Engineer: The target is flavodoxin from Bacillota: MAKTLITYFGTYGTTEKFAKNIAELTGGDLFEIEPVIPYDKDTAHYEELAEYAKKERDNDTRPEIKTLPDVTNYDYIFIGYPMWWYTYPQIIRTFIESVDLSGKTIIPFNSHEGSGDGGTYKELQEALPDSKVLVGLPIRGQNLKDYDQKGNIKEWLDGLKIDWSK

The starting minibinder is: EETFDTVEEAAEAMAERMDERFGFEFTEEQREHLEDAVEFRVERRGPAVLRSRPEELFRSQVKAQFQ

Backbone model:
Amino acid sequence: MAKTLITYFGTYGTTEKFAKNIAELTGGDLFEIEPVIPYDKDTAHYEELAEYAKKERDNDTRPEIKTLPDVTNYDYIFIGYPMWWYTYPQIIRTFIESVDLSGKTIIPFNSHEGSGDGGTYKELQEALPDSKVLVGLPIRGQNLKDYDQKGNIKEWLDGLKIDWSK
Amino acid sequence: EETFDTVEEAAEAMAERMDERFGFEFTEEQREHLEDAVEFRVERRGPAVLRSRPEELFRSQVKAQFQ
């Protein structure tokens, strides 16, 4: 029986809200990608987070993940993230390098504030040559916060032509 | 007290301050994304947002990047 896993990373709850809407609409299982060393989630410290994220990008680091999912029995894997310095956060690189996604269909989604997908869907496909990366959905973080996005998300999911009822 | 007349001027100032503060050199495409972010703010809050102090727009954009 085909199964759907919805994986995501975020610090301020916006990507989590996006992921929860997808889980509601697909019936998929949620999985939060959690770092061993937590990011500072206090929005008053956003400048410190920005510095830290910039250093992670510049040094091409691989932040360690607490727990990895068993993806053996999933056919569809969603991967959700915010746009950090115009690419996906380095912890997403840890994730895709640590889990065997060969033969899976990968469905990205991201929050942003002007960059859309930022070319990251192409980046994911290049990093995952043995997977099929579909066209994902970018949503502005402010719109996820201020408005009900379920209709927008449902329209995108319907367009993928996947039967989620299983 | 600095203000901006256009979306393009505001985005350029933000790109310069992000480079100064974080060492991030924006590509032409990324500058267009900053312009889009400023246009979004004008759409939501009106053109008066361009008359905000550069520091206020800078902080707003840095915070929004991590949502």
């Amino acid at each position: 029986m085909a199964k759907t896993l919805i994986t995501y990373f975020g610090t301020y709850g916006t990507t989590e809200k996006f992921a929860k809407n997808i889980a509601e609409l697909t019936g998929g299982d949620l999985f939060e990608i959690e770092p061993v060393i937590p990011y500072d989630k206090d929005t008053a410290h956003y400048e410190e987070l920005a510095e830290y994220a910039k250093k992670e990008r510049d040094n091409d680091t691989r932040p360690e993940i607490k727990t990895l999912p068993d993806v053996t029995n999933y056919d569809y894997i969603f991967i959700g993230y915010p746009m950090w310095w115009y690419t996906y956060p380095q912890i997403i690189r840890t994730f895709i390098e640590s889990v065997d996604l060969s033969g899976k269909t990968i469905i990205p989604f991201n929050s942003h504030e002007g960059s859309g997908d930022g070319g990251t869907y192409k980046e994911l496909q290049e990093a995952l040559p043995d997977s099929k990366v579909l066209v994902g959905l970018p949503i502005r973080g402010q719109n996820l916060k201020d408005y009900d996005q379920k209709g927008n998300i449902k329209e995108w999911l319907d367009g993928l032509k996947i039967d989620w009822s299983k | 007290e600095e203000t901006f007349d256009t979306v393009e001027e505001a985005a350029e100032a933000m790109a310069e301050r992000m480079d100064e503060r974080f060492g991030f050199e924006f590509t032409e495409e990324q500058r267009e994304h900053l312009e889009d972010a400023v246009e979004f703010r004008v759409e939501r809050r009106g053109p008066a947002v361009l008359r905000s102090r550069p520091e206020e727009l800078f902080r707003s954009q840095v915070k929004a990047q991590f949502q």

Analyst: Every structure and effect we discuss is a model's prediction, plausible but unverified by measurement.

Engineer: The first mutant combines F22→R, Q30→S and Q65→V. Binder F22 lies against target E47, A50, E51 and W85, with a backbone hydrogen bond to K54. Binder Q30 touches target Y86, and Q65 touches target W85. Do these mutations improve complementarity?

Analyst: No, predicted binding worsens greatly, and the mutant cannot be placed reliably on the target. Losing an aromatic ring beside target W85 may matter, but the mutations' effects can't be separated.

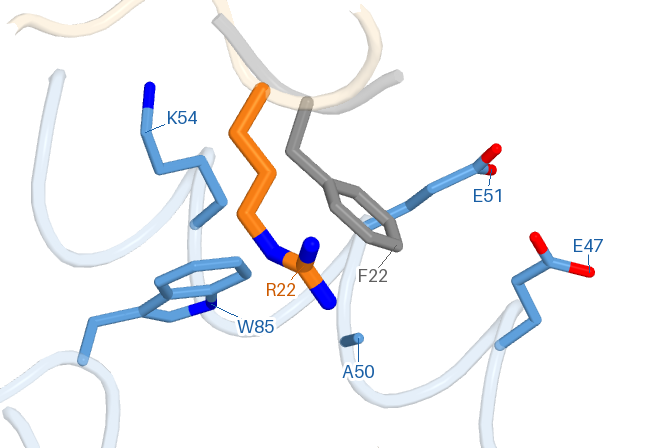
F22→R laid onto the earlier design's pose, with the old side chain gray, the new one orange and target E47, A50, E51, K54 and W85 blue. Each close-up shows one of several predicted models, with close polar atoms joined by dashes; a bond that most other predictions lack is treated as absent in the text.

Engineer: Rank F40→L, R59→M and V62→W together against the start. Binder F40 rests on target R140 and Q142, while R59 and V62 meet target Y46.

Analyst: The start is predicted to bind far more strongly. Again, no dependable binding arrangement emerges. Tryptophan may be too bulky for valine's place, though there are no new contacts to support that guess.

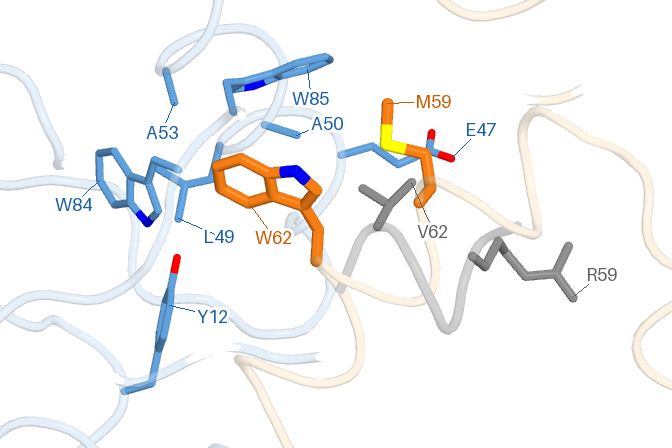
V62→W and R59→M, with target Y12, E47, L49, A50, A53, W84 and W85.

Engineer: What's the verdict on Q65→D alone, where binder helix 4 meets target W85?

Analyst: Unfavourable, with much weaker predicted binding. Aspartate leaves target W85 and only grazes M83 and E113, and binder R21, F24 and F66 lose some packing. A short, charged side chain probably suits neither the target's aromatic ring nor its nearby acid.

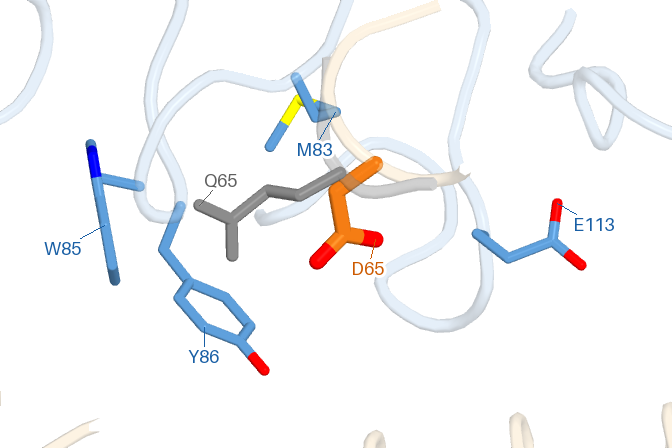
Q65→D, with target M83, W85, Y86 and E113.

Engineer: Binder S60, also in helix 4, makes no lasting target contact. Does S60→A improve the fit?

Analyst: Yes, predicted binding improves, and this mutant becomes the current lead. Alanine makes no lasting contact either, so the interface doesn't explain the gain. Its greater preference for helices may steady helix 4.

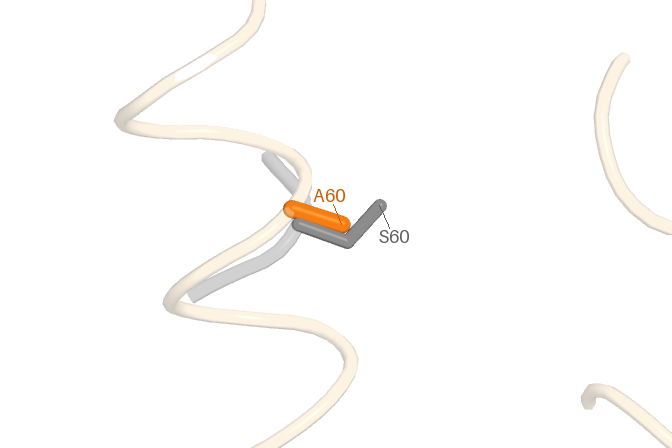
S60→A, with no target residue close enough to draw.

Engineer: Rank Q30→M, F40→W and K63→Q against the current lead. Binder Q30 touches target Y86, F40 covers target R140, Q142 and N143, and K63 meets target Y46.

Analyst: The current lead is expected to bind more strongly. The replacements keep those partners except target N143. Elsewhere, binder Q65 loses its packing and hydrogen bond with target W85, and F66 trades target Y12 for W85. Helix 4 may be sitting less well.

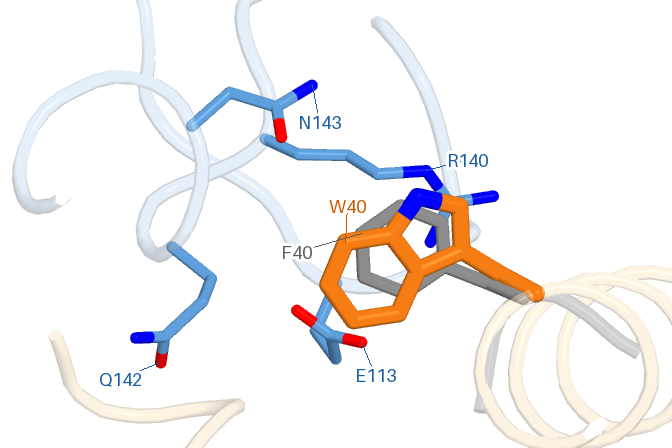
F40→W, with target E113, R140, Q142 and N143.

Engineer: What's the verdict on E32→A? Binder E32 sits in helix 2 without a regular target partner.

Analyst: Unfavourable, with weaker modelled binding. Alanine has no partner either, yet binder Q65 again lets go of target W85, and F66 makes the same trade. The effect looks indirect, and it shows that alanine away from the interface isn't automatically helpful.

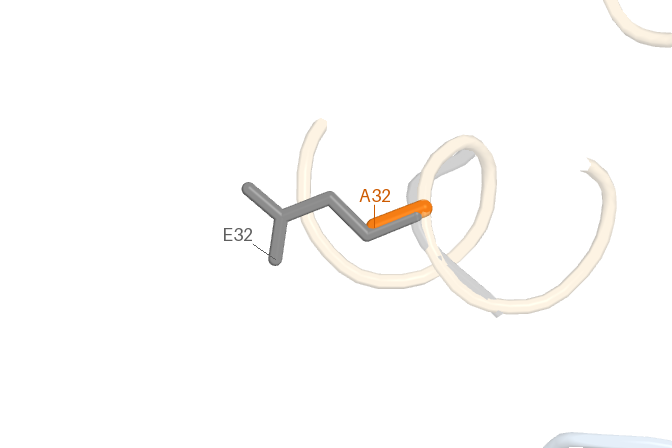
E32→A, with no target residue near enough to show.

Engineer: Do M14→I, S52→Q and Q65→M improve complementarity? Binder M14 in helix 1 and S52 in a loop have no stable target contacts. Q65 lies against target W85 and hydrogen-bonds to its backbone.

Analyst: Yes, computed binding improves, and all three join the current lead. Binder M65 keeps the packing without the hydrogen bond, F58 and V62 reach target E47, and F66 reaches target W85. Flexible, nonpolar methionine plausibly suits the tryptophan ring, although the other mutations may contribute.

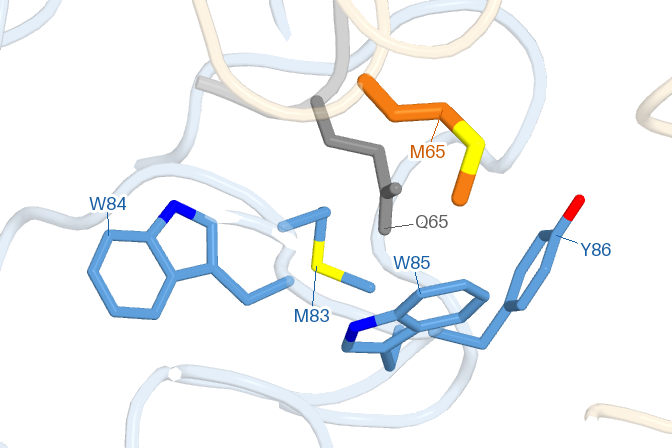
Q65→M, with target M83, W84, W85 and Y86.

Engineer: Binder L34, in helix 2, only brushes target Y86. Which ranks higher, L34→E or the current lead?

Analyst: The current lead binds far more strongly in the prediction. Glutamate gains a hydrogen bond to target Y86, but binder F22, F58 and V62 all come away from target E47. Leucine may support the binder's own packing, where a charge would cost more than a hydrogen bond repays.

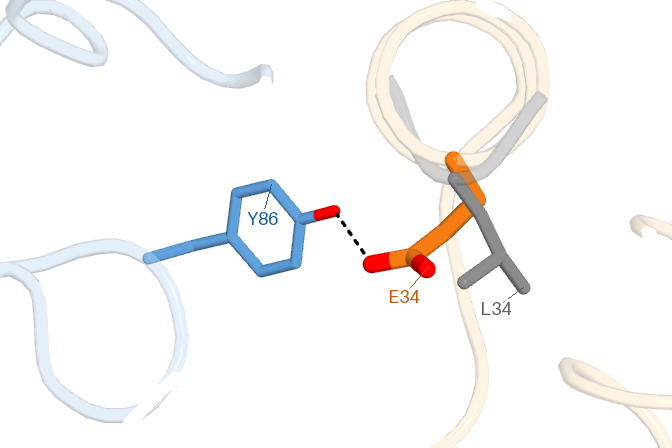
L34→E, with target Y86.

Engineer: What's the verdict on A64→H? That helix 4 alanine sits against target E113.

Analyst: Neutral. Predicted binding is essentially unchanged, so the current lead keeps alanine. Histidine retains target E113 and adds Q142. There seems to be room for a larger side chain, but little reward for filling it.

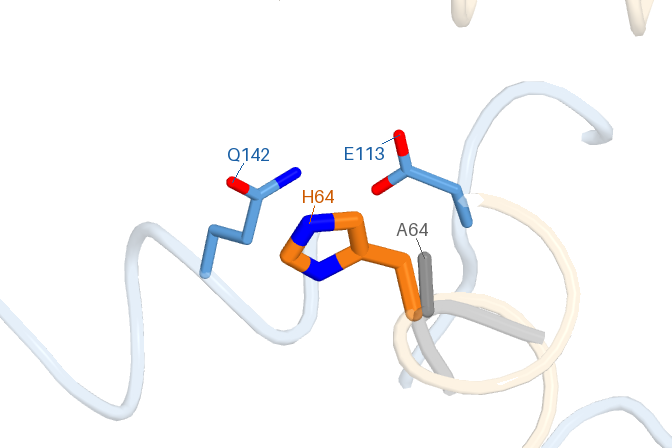
A64→H, with target E113 and Q142.

Engineer: Does F22→H alone improve complementarity? This helix 1 phenylalanine nestles among target E47, A50, E51 and W85.

Analyst: No, modelled binding worsens sharply, and no trustworthy placement is found. This mutant isolates binder position 22. Histidine is aromatic but smaller and more polar, which suggests that the site needs a large hydrophobic ring.

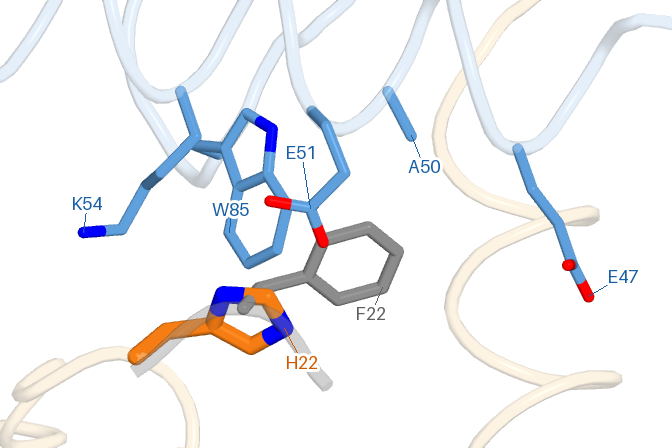
F22→H, with target E47, A50, E51, K54 and W85.

Engineer: Rank R21→N, G23→E and Q61→K against the current lead. Binder R21 forms salt bridges with target E47 and E51, the backbone of G23 hydrogen-bonds to target K54, and Q61 skims target E113.

Analyst: The current lead is predicted to be much stronger. Binder N21 and E23 scarcely reach the target, although K61 gains a salt bridge to target E113 and a hydrogen bond to Y86. Those gains probably can't offset losing arginine's charge pairs or glycine's flexibility in the loop.

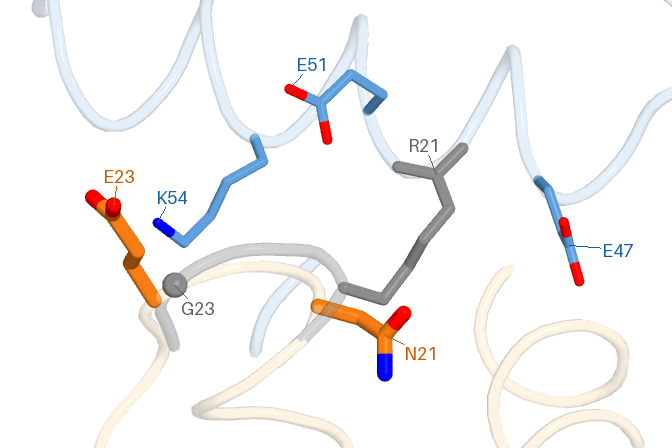
R21→N and G23→E, with target E47, E51 and K54.

Engineer: What's the verdict on H33→N, K63→I and M65→Q? Binder H33 touches target Y86, G114 and S115, hydrogen-bonding to the G114 backbone. Binder K63 meets target Y46, and M65 meets target W85.

Analyst: Unfavourable, with weaker expected binding. Binder N33 loses target Y86 and the hydrogen bond, and Q65 makes only glancing contacts, while I63 adds target Y12 and T43. Poorer coverage of target W85 and Y86 is a plausible cause.

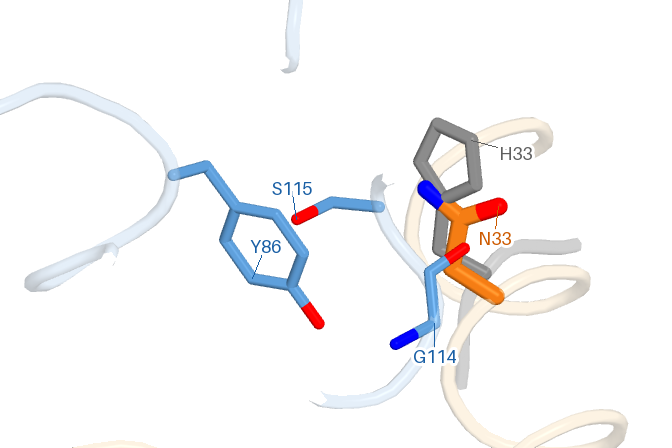
H33→N, with target Y86, G114 and S115.

Engineer: Do L34→I, F66→Y and Q67→F improve the fit? Binder L34 grazes target Y86, and F66 sits among target L49, A50, A53, W84 and W85. The binder's terminal Q67 touches target K145 and makes a backbone hydrogen bond to T14.

Analyst: No, predicted binding is far worse. Binder I34 has no persistent contact, Y66 loses its packing against target A53, W84 and W85, and F67 moves to target Y12 and Y46. Tyrosine's hydroxyl may fit poorly in that hydrophobic pocket, but any of these mutations could be responsible.

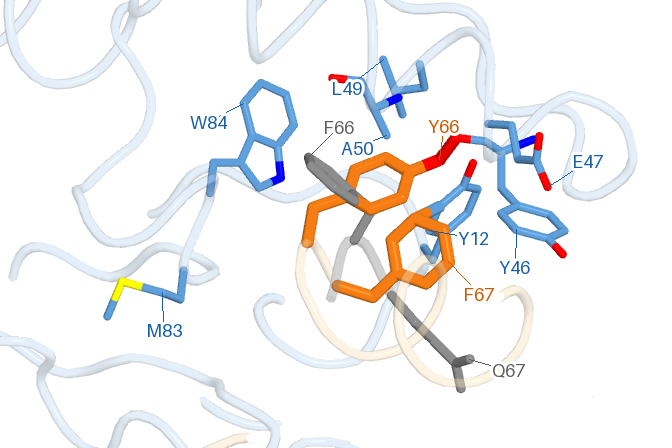
F66→Y and Q67→F, with target Y12, Y46, E47, L49, A50, M83 and W84.

Engineer: Rank M18→F, P54→A and F66→L against the current lead. Binder M18 in helix 1 just reaches target W85, P54 in helix 4 has no regular target partner, and F66 occupies that same pocket.

Analyst: The mutant appears stronger in the model and becomes the current lead. Binder F18 now presses against target W85. Binder L66 fits against target Y46, L49, A50 and W84, with a backbone hydrogen bond to W84. Added aromatic packing, a compact pocket residue and a helix without proline could each help, but none is isolated.

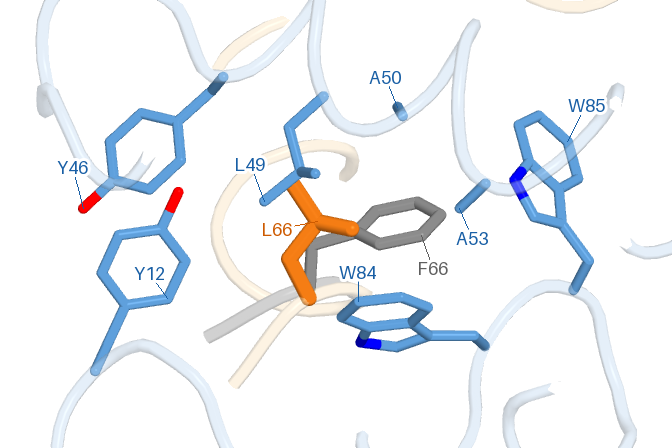
F66→L, with target Y12, Y46, L49, A50, A53, W84 and W85.

Engineer: What's the verdict on F24→L, R59→L and Q67→E? Binder F24 covers target K54, W85 and Y86, and R59 forms a salt bridge with target E47. Binder Q67 touches target Y12 and hydrogen-bonds to T14 and S111.

Analyst: Unfavourable, with weaker computed binding. Binder L24 keeps only target W85, and L59 touches target E47 without pairing charges. Binder E67 gains a salt bridge to target K145, apparently too little to make up for those losses.

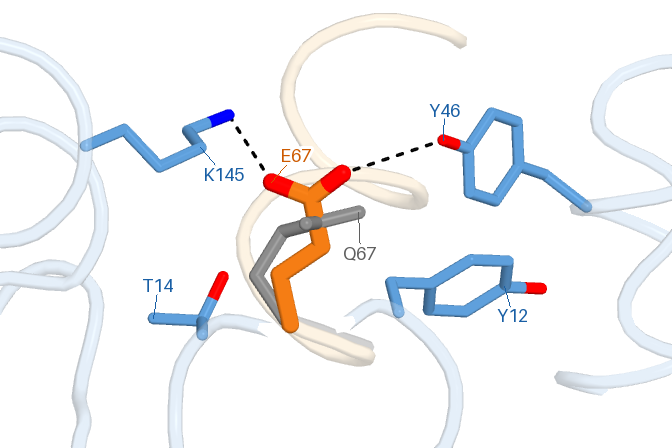
Q67→E, with target Y12, T14, Y46 and K145.

Engineer: Do F22→L, R59→K and L66→S improve complementarity? Binder F22 now contacts target E47, A50, E51, K54 and W85. Binder R59 pairs with target E47, and L66 fills the pocket by target W84.

Analyst: No, predicted binding drops steeply. Binder L22 keeps only its backbone hydrogen bond to target K54, and S66 loses target Y46 and L49. The salt bridges from binder positions 21, 36 and 59 also vanish. Shrinking both hydrophobic anchors may loosen the whole interface.

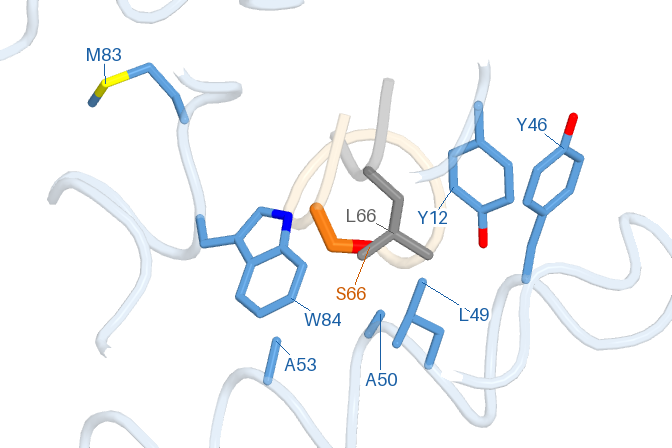
L66→S, with target Y12, Y46, L49, A50, A53, M83 and W84.

Engineer: Rank R21→T, R44→L and Q61→G against the current lead. Binder R21 pairs with target E47 and E51, R44 pairs with target D146 and hydrogen-bonds to Y147, and Q61 brushes target E113.

Analyst: The current lead is expected to bind far more strongly. Binder T21 only skims target E47, L44 hardly reaches target Q142, and G61 has no lasting contact. The lost salt bridges probably hurt, and glycine may also destabilise helix 4.

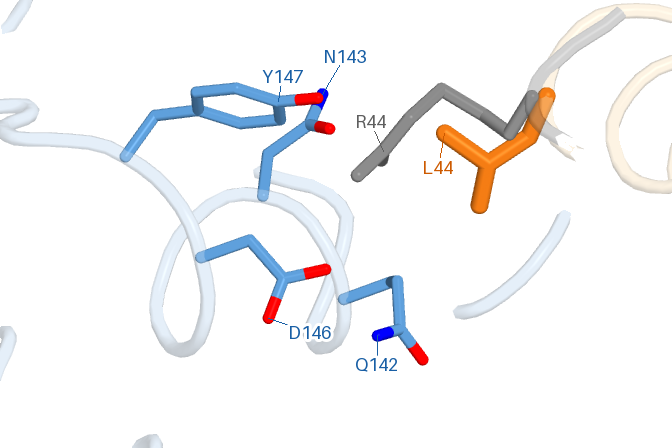
R44→L, with target Q142, N143, D146 and Y147.

Engineer: Which design is best overall?

Analyst: The current lead, carrying M14→I, M18→F, S52→Q, P54→A, S60→A, Q65→M and F66→L. It is predicted to bind far better than the start.

Its sequence is: EETFDTVEEAAEAIAERFDERFGFEFTEEQREHLEDAVEFRVERRGPAVLRQRAEELFRAQVKAMLQ

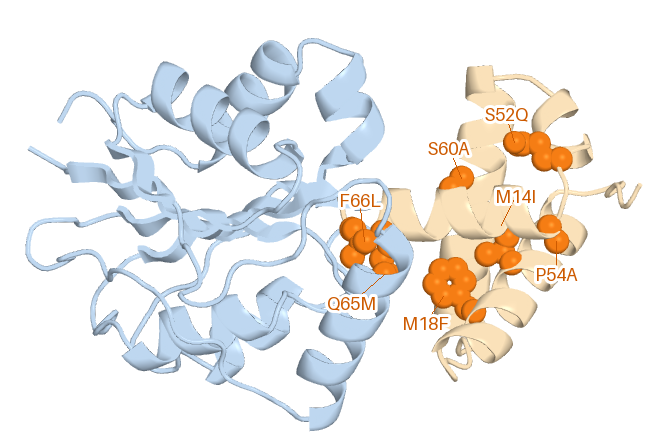
The final complex, with the target pale blue, the binder pale orange and side chains that differ from the start as orange spheres.

Engineer: What does this target want from a binder?

Analyst: The predictions favour hydrophobic cover over target W84, W85 and Y86. On the binder, that means phenylalanines at 18, 22, 24 and 26, methionine at 65 and leucine at 66. The clearest evidence is for keeping F22 and avoiding aspartate at 65, since the other preferences rest on combined mutations or contacts alone.

Around that patch, they favour long, positive side chains facing the target's acids: binder R21 with target E47 and E51, R59 with target E47, R41 with target E113, and R44 with target D146. Away from the interface, they prefer binder A60 and E32.

They disfavour small or polar replacements at binder positions 22 and 66, a negative charge at 34, and mutants that give up the arginine salt bridges. An added hydrogen bond or charge pair is not expected to rescue a mutant that disturbs the existing packing.